Editing an antibody Fv against an archaeal aspartic protease

A tryptophan, the only one in its chain, sits among lysines and acidic residues on the strands of this site. The target is a clan AA aspartic protease from Thermoprotei, possibly a single domain of it, and the binder is an antibody Fv. All structures and outcomes here were computed, and none was confirmed by experiment.

Target sequence: MKYKYDENIKPPMPKIVAKIWTPKMGDFELELMVDTGFSGEVLIPYHLYDELKLTLLEVPDKYFGILPVGIPIILHTAITEVSIGELKFKVHVHSHPLISKRLAGRKLLNQLKILLNGPKKELEIL

Starting Fv: VH: QVQLQESGPGLVKPSETLSLTCTVSGSSVSKNGFHWVRQPPGKGLEGLGVIYGDGSTYYNSALMSRVTISKDNSKSQVSLKMSSLTAADTAVYYCARRRGFEGIGVWGQGTTVTVSS VL: DIQMTQSPSSLSASLGDRVTISCSASQGISDFLNWYQQKPDGTVKLLIYYADNLASGVPSRFSGSGSGTDYTLTISSLQPEDIATYYCQQHQRDTPTFGGGTKLEIK

Structure prediction before any mutation:
Amino acid sequence: MKYKYDENIKPPMPKIVAKIWTPKMGDFELELMVDTGFSGEVLIPYHLYDELKLTLLEVPDKYFGILPVGIPIILHTAITEVSIGELKFKVHVHSHPLISKRLAGRKLLNQLKILLNGPKKELEIL
Amino acid sequence: QVQLQESGPGLVKPSETLSLTCTVSGSSVSKNGFHWVRQPPGKGLEGLGVIYGDGSTYYNSALMSRVTISKDNSKSQVSLKMSSLTAADTAVYYCARRRGFEGIGVWGQGTTVTVSS
Amino acid sequence: DIQMTQSPSSLSASLGDRVTISCSASQGISDFLNWYQQKPDGTVKLLIYYADNLASGVPSRFSGSGSGTDYTLTISSLQPEDIATYYCQQHQRDTPTFGGGTKLEIK
């Protein structure tokens, strides 16, 4: 599977396309920026998290994140199925009202064999 | 309650095209995935393919040249077409709904298809 | 393709017995494994999903276990209505594959 970098971000960022199973829409497709600095699995903006009714899949366990300025926050967290190509994963989807990014983090990325081809601006999942 | 009901011809001739319809009640065809699965007499279950709520389809690699799955959201129907039938395609054909981790959770009653001259 | 190998292919047991059925995948399936019951009339019902979750309305005598490539269905105390053929199925891929089935009979 091959995905083009997001060239609207400078410099271009590697991304993947995933489907998140949601109560409101069933499988919902979105782009996730590949971010090895994020330790979780998936992070999305809260307006999307809420609109898709992922609040109905929330777990009681507390998950913590740190904003770029060092402020600790408690993340809303749902557990659902995420598909990348034909592969399916049990994924923690995190969100918070102060989050504006769509990220795939290390807990998901470490389950994949990924080649970053910078000259071609392509990400390949092997 | 979710109910799936398969319908179509019981007897078809070799080389013809099979057309089956799954009528869905109590669940959204636009928001859920639906599988077709078959079982030849005395044999096990074989997945044919899936259609997701967004219309994307995935097929069993051994059969993908002959199988098409489609849907009609307004009629709440999922359809199977299979071309170039042989006697080996004689089976009970099931439609089934998938949702997230549950995978395939709700099955139709099945419809028997016999391929014979 | 992920091959699913199920054993035994048939099994006879007495009422009240503990019954186990094994399922092995040709590669890791990350717990995306379901168990189904097919009654003699052909009706198919989900028993266990995602390796060890009991489906709604399924008696608690059914349980699933395992991880990676090796999974087990257990019936803790066999009942007359448990006469059926049991199938495992992986759904880590969009085109799921099934085990060959285990026909369960009561002595």

Numbering runs sequentially along each chain, and antibody residues are marked VH or VL. The site took in target K19, W21 and K24 to D27, together with much of the stretch from I79 to K90, where a short loop at G85 and E86 joins two strands. Each variant was made from the best design so far, called the template, and compared with it.

The first variant was VH R98E, in CDR-H3. The arginine formed a salt bridge with target E81 and lay near the like charge of target K88. Following this edit, predicted binding was greatly reduced. The complex could not be modelled reliably, but placing an acid beside E81 probably turned attraction into repulsion.

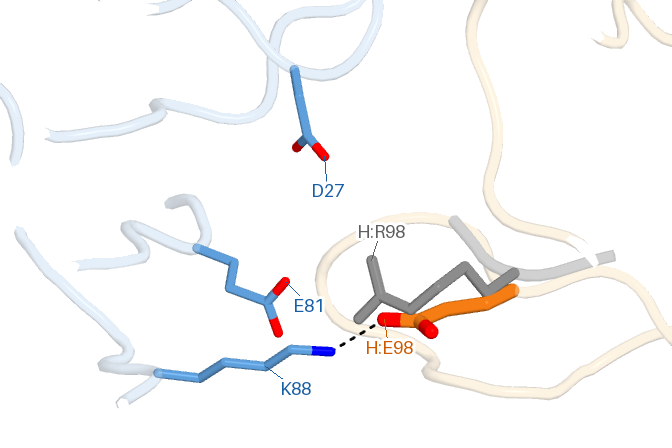
VH R98E with target D27, E81 and K88, showing the old side chain in gray, the new one in orange and target residues in blue. These views use one predicted model apiece and draw its polar contacts as dashes; the text follows the consensus of the predictions, so the two can differ.

VH F101L changed a CDR-H3 phenylalanine that rested against target I79, T80, E81 and K90. The predictions suggested that this variant may well bind more tightly than the template. Leucine kept T80, E81 and K90 but no longer reached I79, and VH S56 lost a hydrogen bond to target K19. A smaller, more flexible side chain may fit this largely polar surface more easily. The variant became the template.

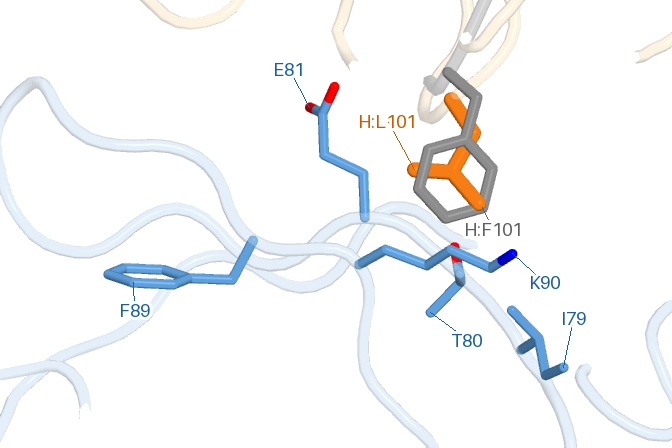
VH F101L with target I79, T80, E81, F89 and K90.

VH G53S/VL D94L paired edits in CDR-H2 and CDR-L3. The glycine had no lasting contact with the target, while the aspartate formed a salt bridge with target K88. Against the template, the pair was predicted to be better. Serine hydrogen-bonded to the backbone of target D27, and leucine lay against target E86. VH R98 also gained a salt bridge to D27, and the VH S56 bond to K19 returned. Firmer anchoring around D27 may have helped, though neither edit can be credited alone. Both were carried forward.

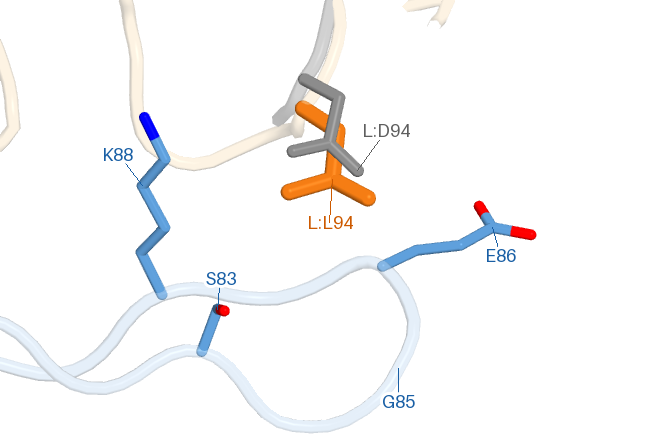
VL D94L with target S83, G85, E86 and K88.

VH S53I/VL H91D replaced the serine bonded to the target D27 backbone and a CDR-L3 histidine whose backbone bonded to target K88. Following these edits, modelled binding fell sharply, and no dependable binding position emerged. Isoleucine lacks the hydroxyl and is bulkier, while aspartate adds a charge, but either could have been responsible.

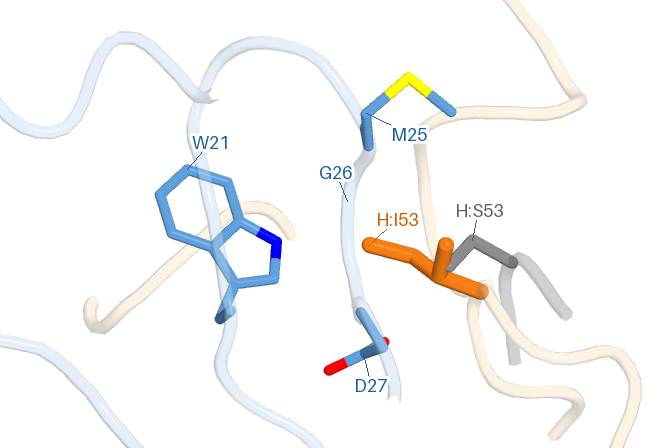
VH S53I, laid onto the template's pose, with target W21, M25, G26 and D27.

VH L101F restored phenylalanine where leucine touched target T80, E81 and K90. This variant was expected to bind less tightly than the template. The ring reached target I79 again, but VH Y52 and VL Q92 lost hydrogen bonds to target K88. Leucine had now been favored in two backgrounds, suggesting that the ring's extra reach came at a cost to the overall fit.

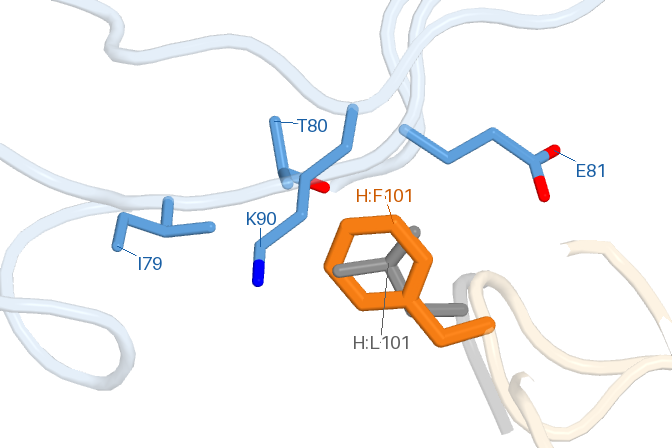
VH L101F with target I79, T80, E81 and K90.

VH R99Y changed the CDR-H3 arginine lying against target W21. The computed comparison put it behind the template. Tyrosine still touched W21, while CDR-H2 lost contacts with target K19 and D27. Arginine's long, positively charged side chain may suit the tryptophan ring better, although the contacts did not establish this.

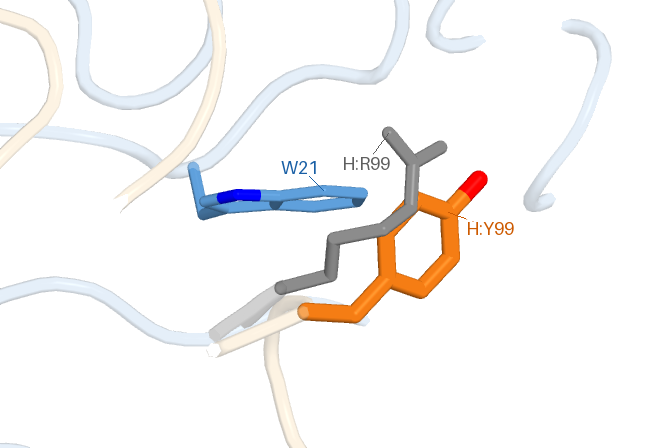
VH R99Y with target W21.

VH R98E was then tried in the current template, where the arginine formed salt bridges with both target D27 and E81, still close to K88. Following the edit, predicted binding was again much weaker. This time the model showed glutamate pairing with K88 but sitting close to E81, with the D27 bridge gone. Satisfying the lysine apparently could not make up for abandoning the acids.

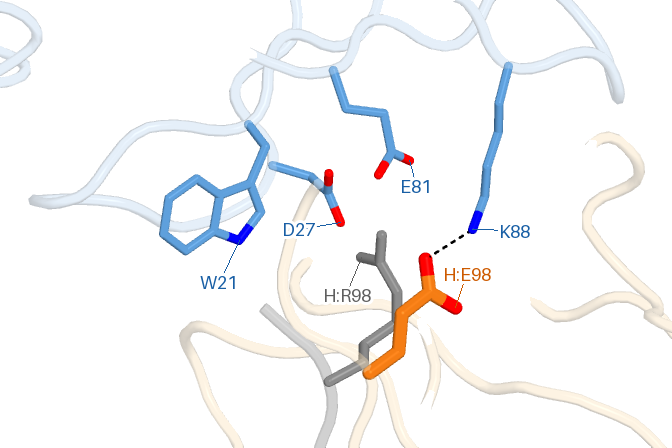
VH R98E with target W21, D27, E81 and K88.

VL R93D reversed the charge of a CDR-L3 arginine that leaned on target L87. The variant was predicted to bind far less tightly than the template, and its position on the target was uncertain. Aspartate may be too short to cover L87, and it could be repelled by nearby target E86.

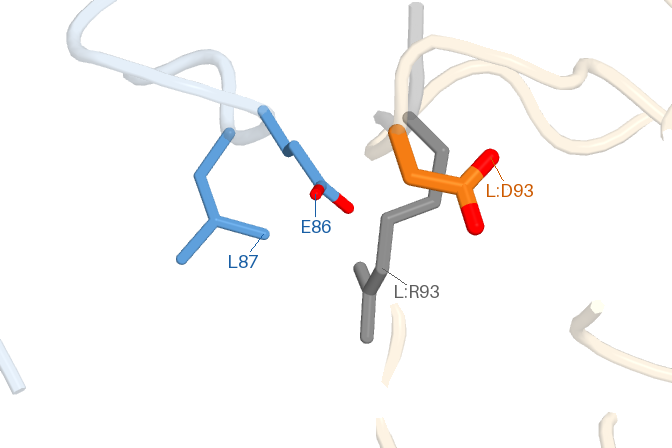
VL R93D, laid onto the template's pose, with target E86 and L87.

VH Y52Q changed a CDR-H2 tyrosine that touched target D27 and hydrogen-bonded to target K88. Set against the template, it came out ahead in the prediction. Glutamine kept D27 and bonded to target K19 instead. Meanwhile VL H91 gained a hydrogen bond to K88, and VL Q92 lost one to its backbone. The slimmer amide plausibly suited the space near K19 and left K88 to the VL loop. This variant became the template.

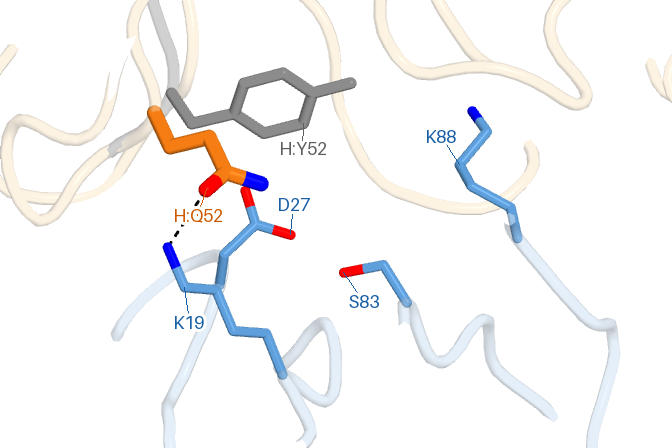
VH Y52Q with target K19, D27, S83 and K88.

VH G100L added a side chain in CDR-H3, where glycine only grazed target W21 and E81. Following this edit, computed binding was reduced. Leucine touched target W21, L57, T80 and E81, but VH R99 came off W21, and the hydrogen bonds of VH K31 and S53 rearranged. The added bulk seems to have disturbed its neighbors' fit.

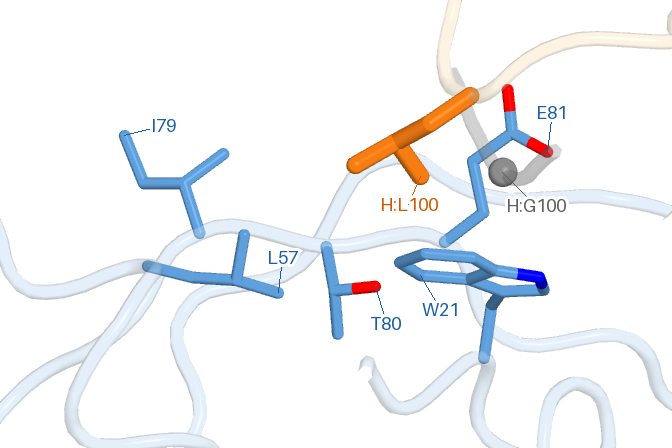
VH G100L with target W21, L57, I79, T80 and E81.

VH S56R replaced the CDR-H2 serine hydrogen-bonded to target K19. By the prediction, this variant may well bind as tightly as the template. Arginine made only glancing contact with K19, so the serine's bond probably contributed little. The template was kept.

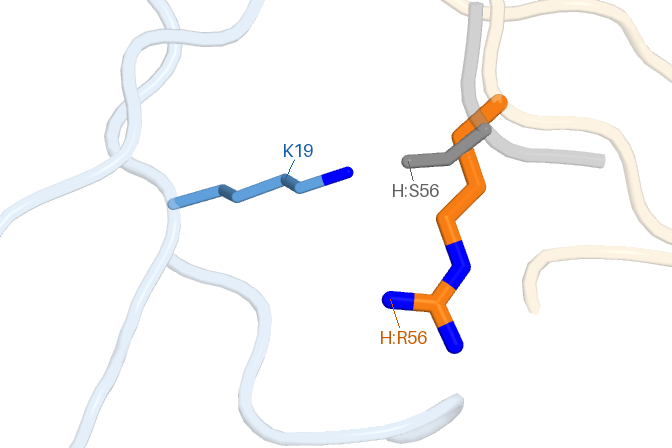
VH S56R with target K19.

VL L94F enlarged a leucine that lay against target E86 and K88 and made a backbone hydrogen bond with E86. The modelled comparison showed the two to be about equivalent. Phenylalanine kept these contacts and reached target S83, while some contacts elsewhere gave way, including a VL H91 bond to K88. Gains and losses may have cancelled, and leucine stayed.

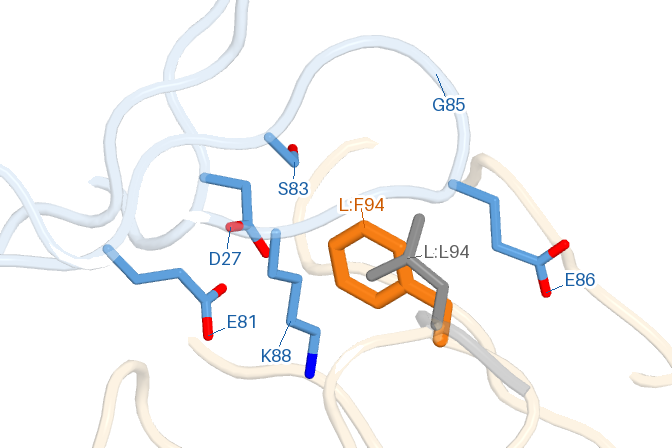
VL L94F with target D27, E81, S83, G85, E86 and K88.

VH Y58H changed a CDR-H2 tyrosine resting on target E86. Following the edit, predicted binding was essentially unaltered. Histidine kept the contact and added a hydrogen bond to E86, which may have been worth little more than the bonds to water it replaced. The edit was not adopted.

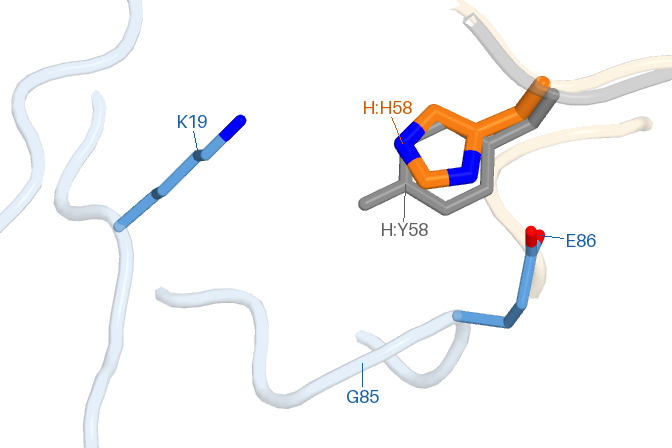
VH Y58H with target K19, G85 and E86.

VH R99E/VL L94D put acids in place of the arginine on target W21 and the leucine against target E86 and K88. This variant was expected to bind far less tightly than the template. Aspartate kept the backbone bond to E86 and regained the salt bridge to K88, but glutamate found no stable partner, and VH Q52 lost target K19 and D27. The edits shared an unknown split of the cost, although losing the W21 contact is a plausible part of it.

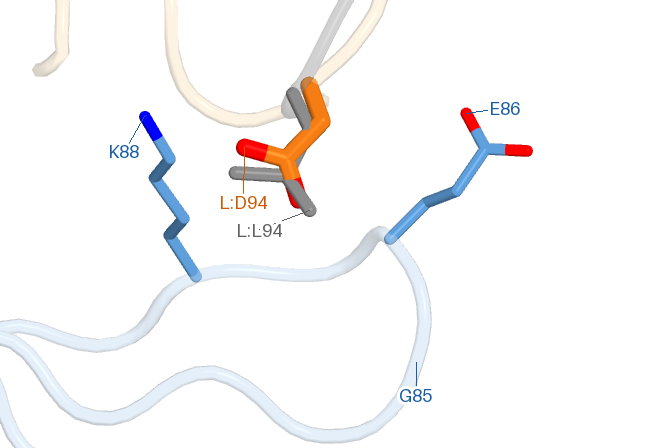
VL L94D with target G85, E86 and K88.

VH G100E placed an acid at the glycine that skimmed target W21 and E81. Compared with the template, it was predicted to be worse. Glutamate pressed against both residues, and the bonds of VH K31 and S53 shifted much as they had with leucine. Since a nonpolar and an acidic side chain both lost ground, limited room or a need for glycine's flexibility is a likelier explanation than charge alone.

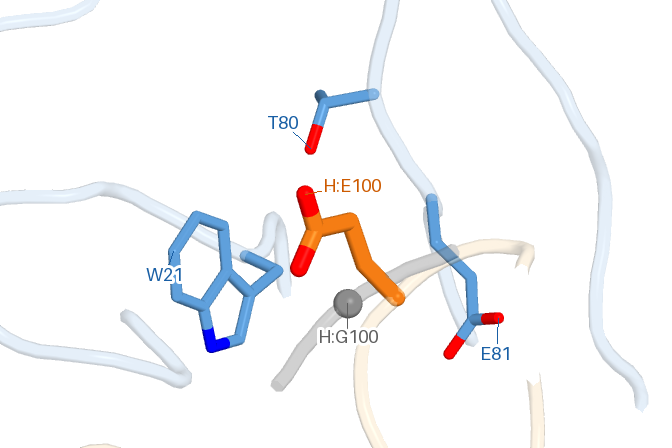
VH G100E with target W21, T80 and E81.

The best design overall carried VH Y52Q/G53S/F101L and VL D94L. It was predicted to bind far better than the starting Fv, with a confidently modelled interface.

Final Fv: VH: QVQLQESGPGLVKPSETLSLTCTVSGSSVSKNGFHWVRQPPGKGLEGLGVIQSDGSTYYNSALMSRVTISKDNSKSQVSLKMSSLTAADTAVYYCARRRGLEGIGVWGQGTTVTVSS VL: DIQMTQSPSSLSASLGDRVTISCSASQGISDFLNWYQQKPDGTVKLLIYYADNLASGVPSRFSGSGSGTDYTLTISSLQPEDIATYYCQQHQRLTPTFGGGTKLEIK

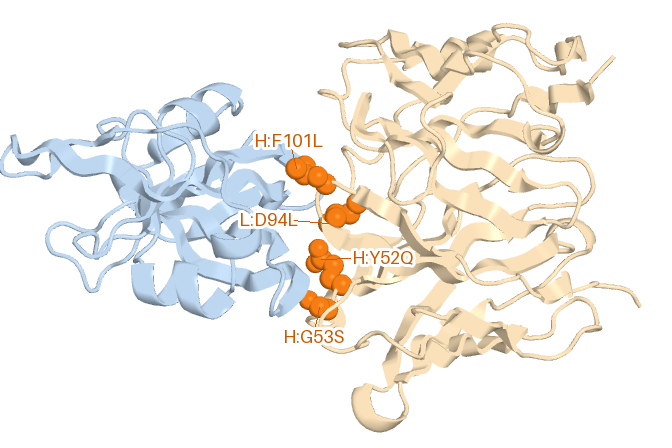
The whole final complex, with the target in pale blue, the Fv in pale orange and the side chains that differ from the start as orange spheres.

For this target, the predictions favor a CDR-H3 with arginine at VH 98 to pair with target D27 and E81, arginine at VH 99 against W21, glycine at VH 100, and leucine rather than phenylalanine at VH 101 over T80, E81 and K90. In CDR-H2 they favor glutamine at VH 52 toward K19, beside a serine at VH 53 that bonds to the target backbone. In CDR-L3, which follows target E86 to K88 partly through backbone hydrogen bonds, they favor keeping VL R93 and accept either leucine or phenylalanine at VL 94. Support for VH S53 and a nonpolar VL 94 comes from paired edits, while VH 56 and 58 tolerated the alternatives tried.

The predictions argue against adding bulk at VH 100 or chasing the target's lysines with new acids. The original VH D54 kept its salt bridge to target K19, but every variant that introduced an acid in CDR-H3 or CDR-L3 was predicted to bind more weakly, even when it gained a salt bridge to K88.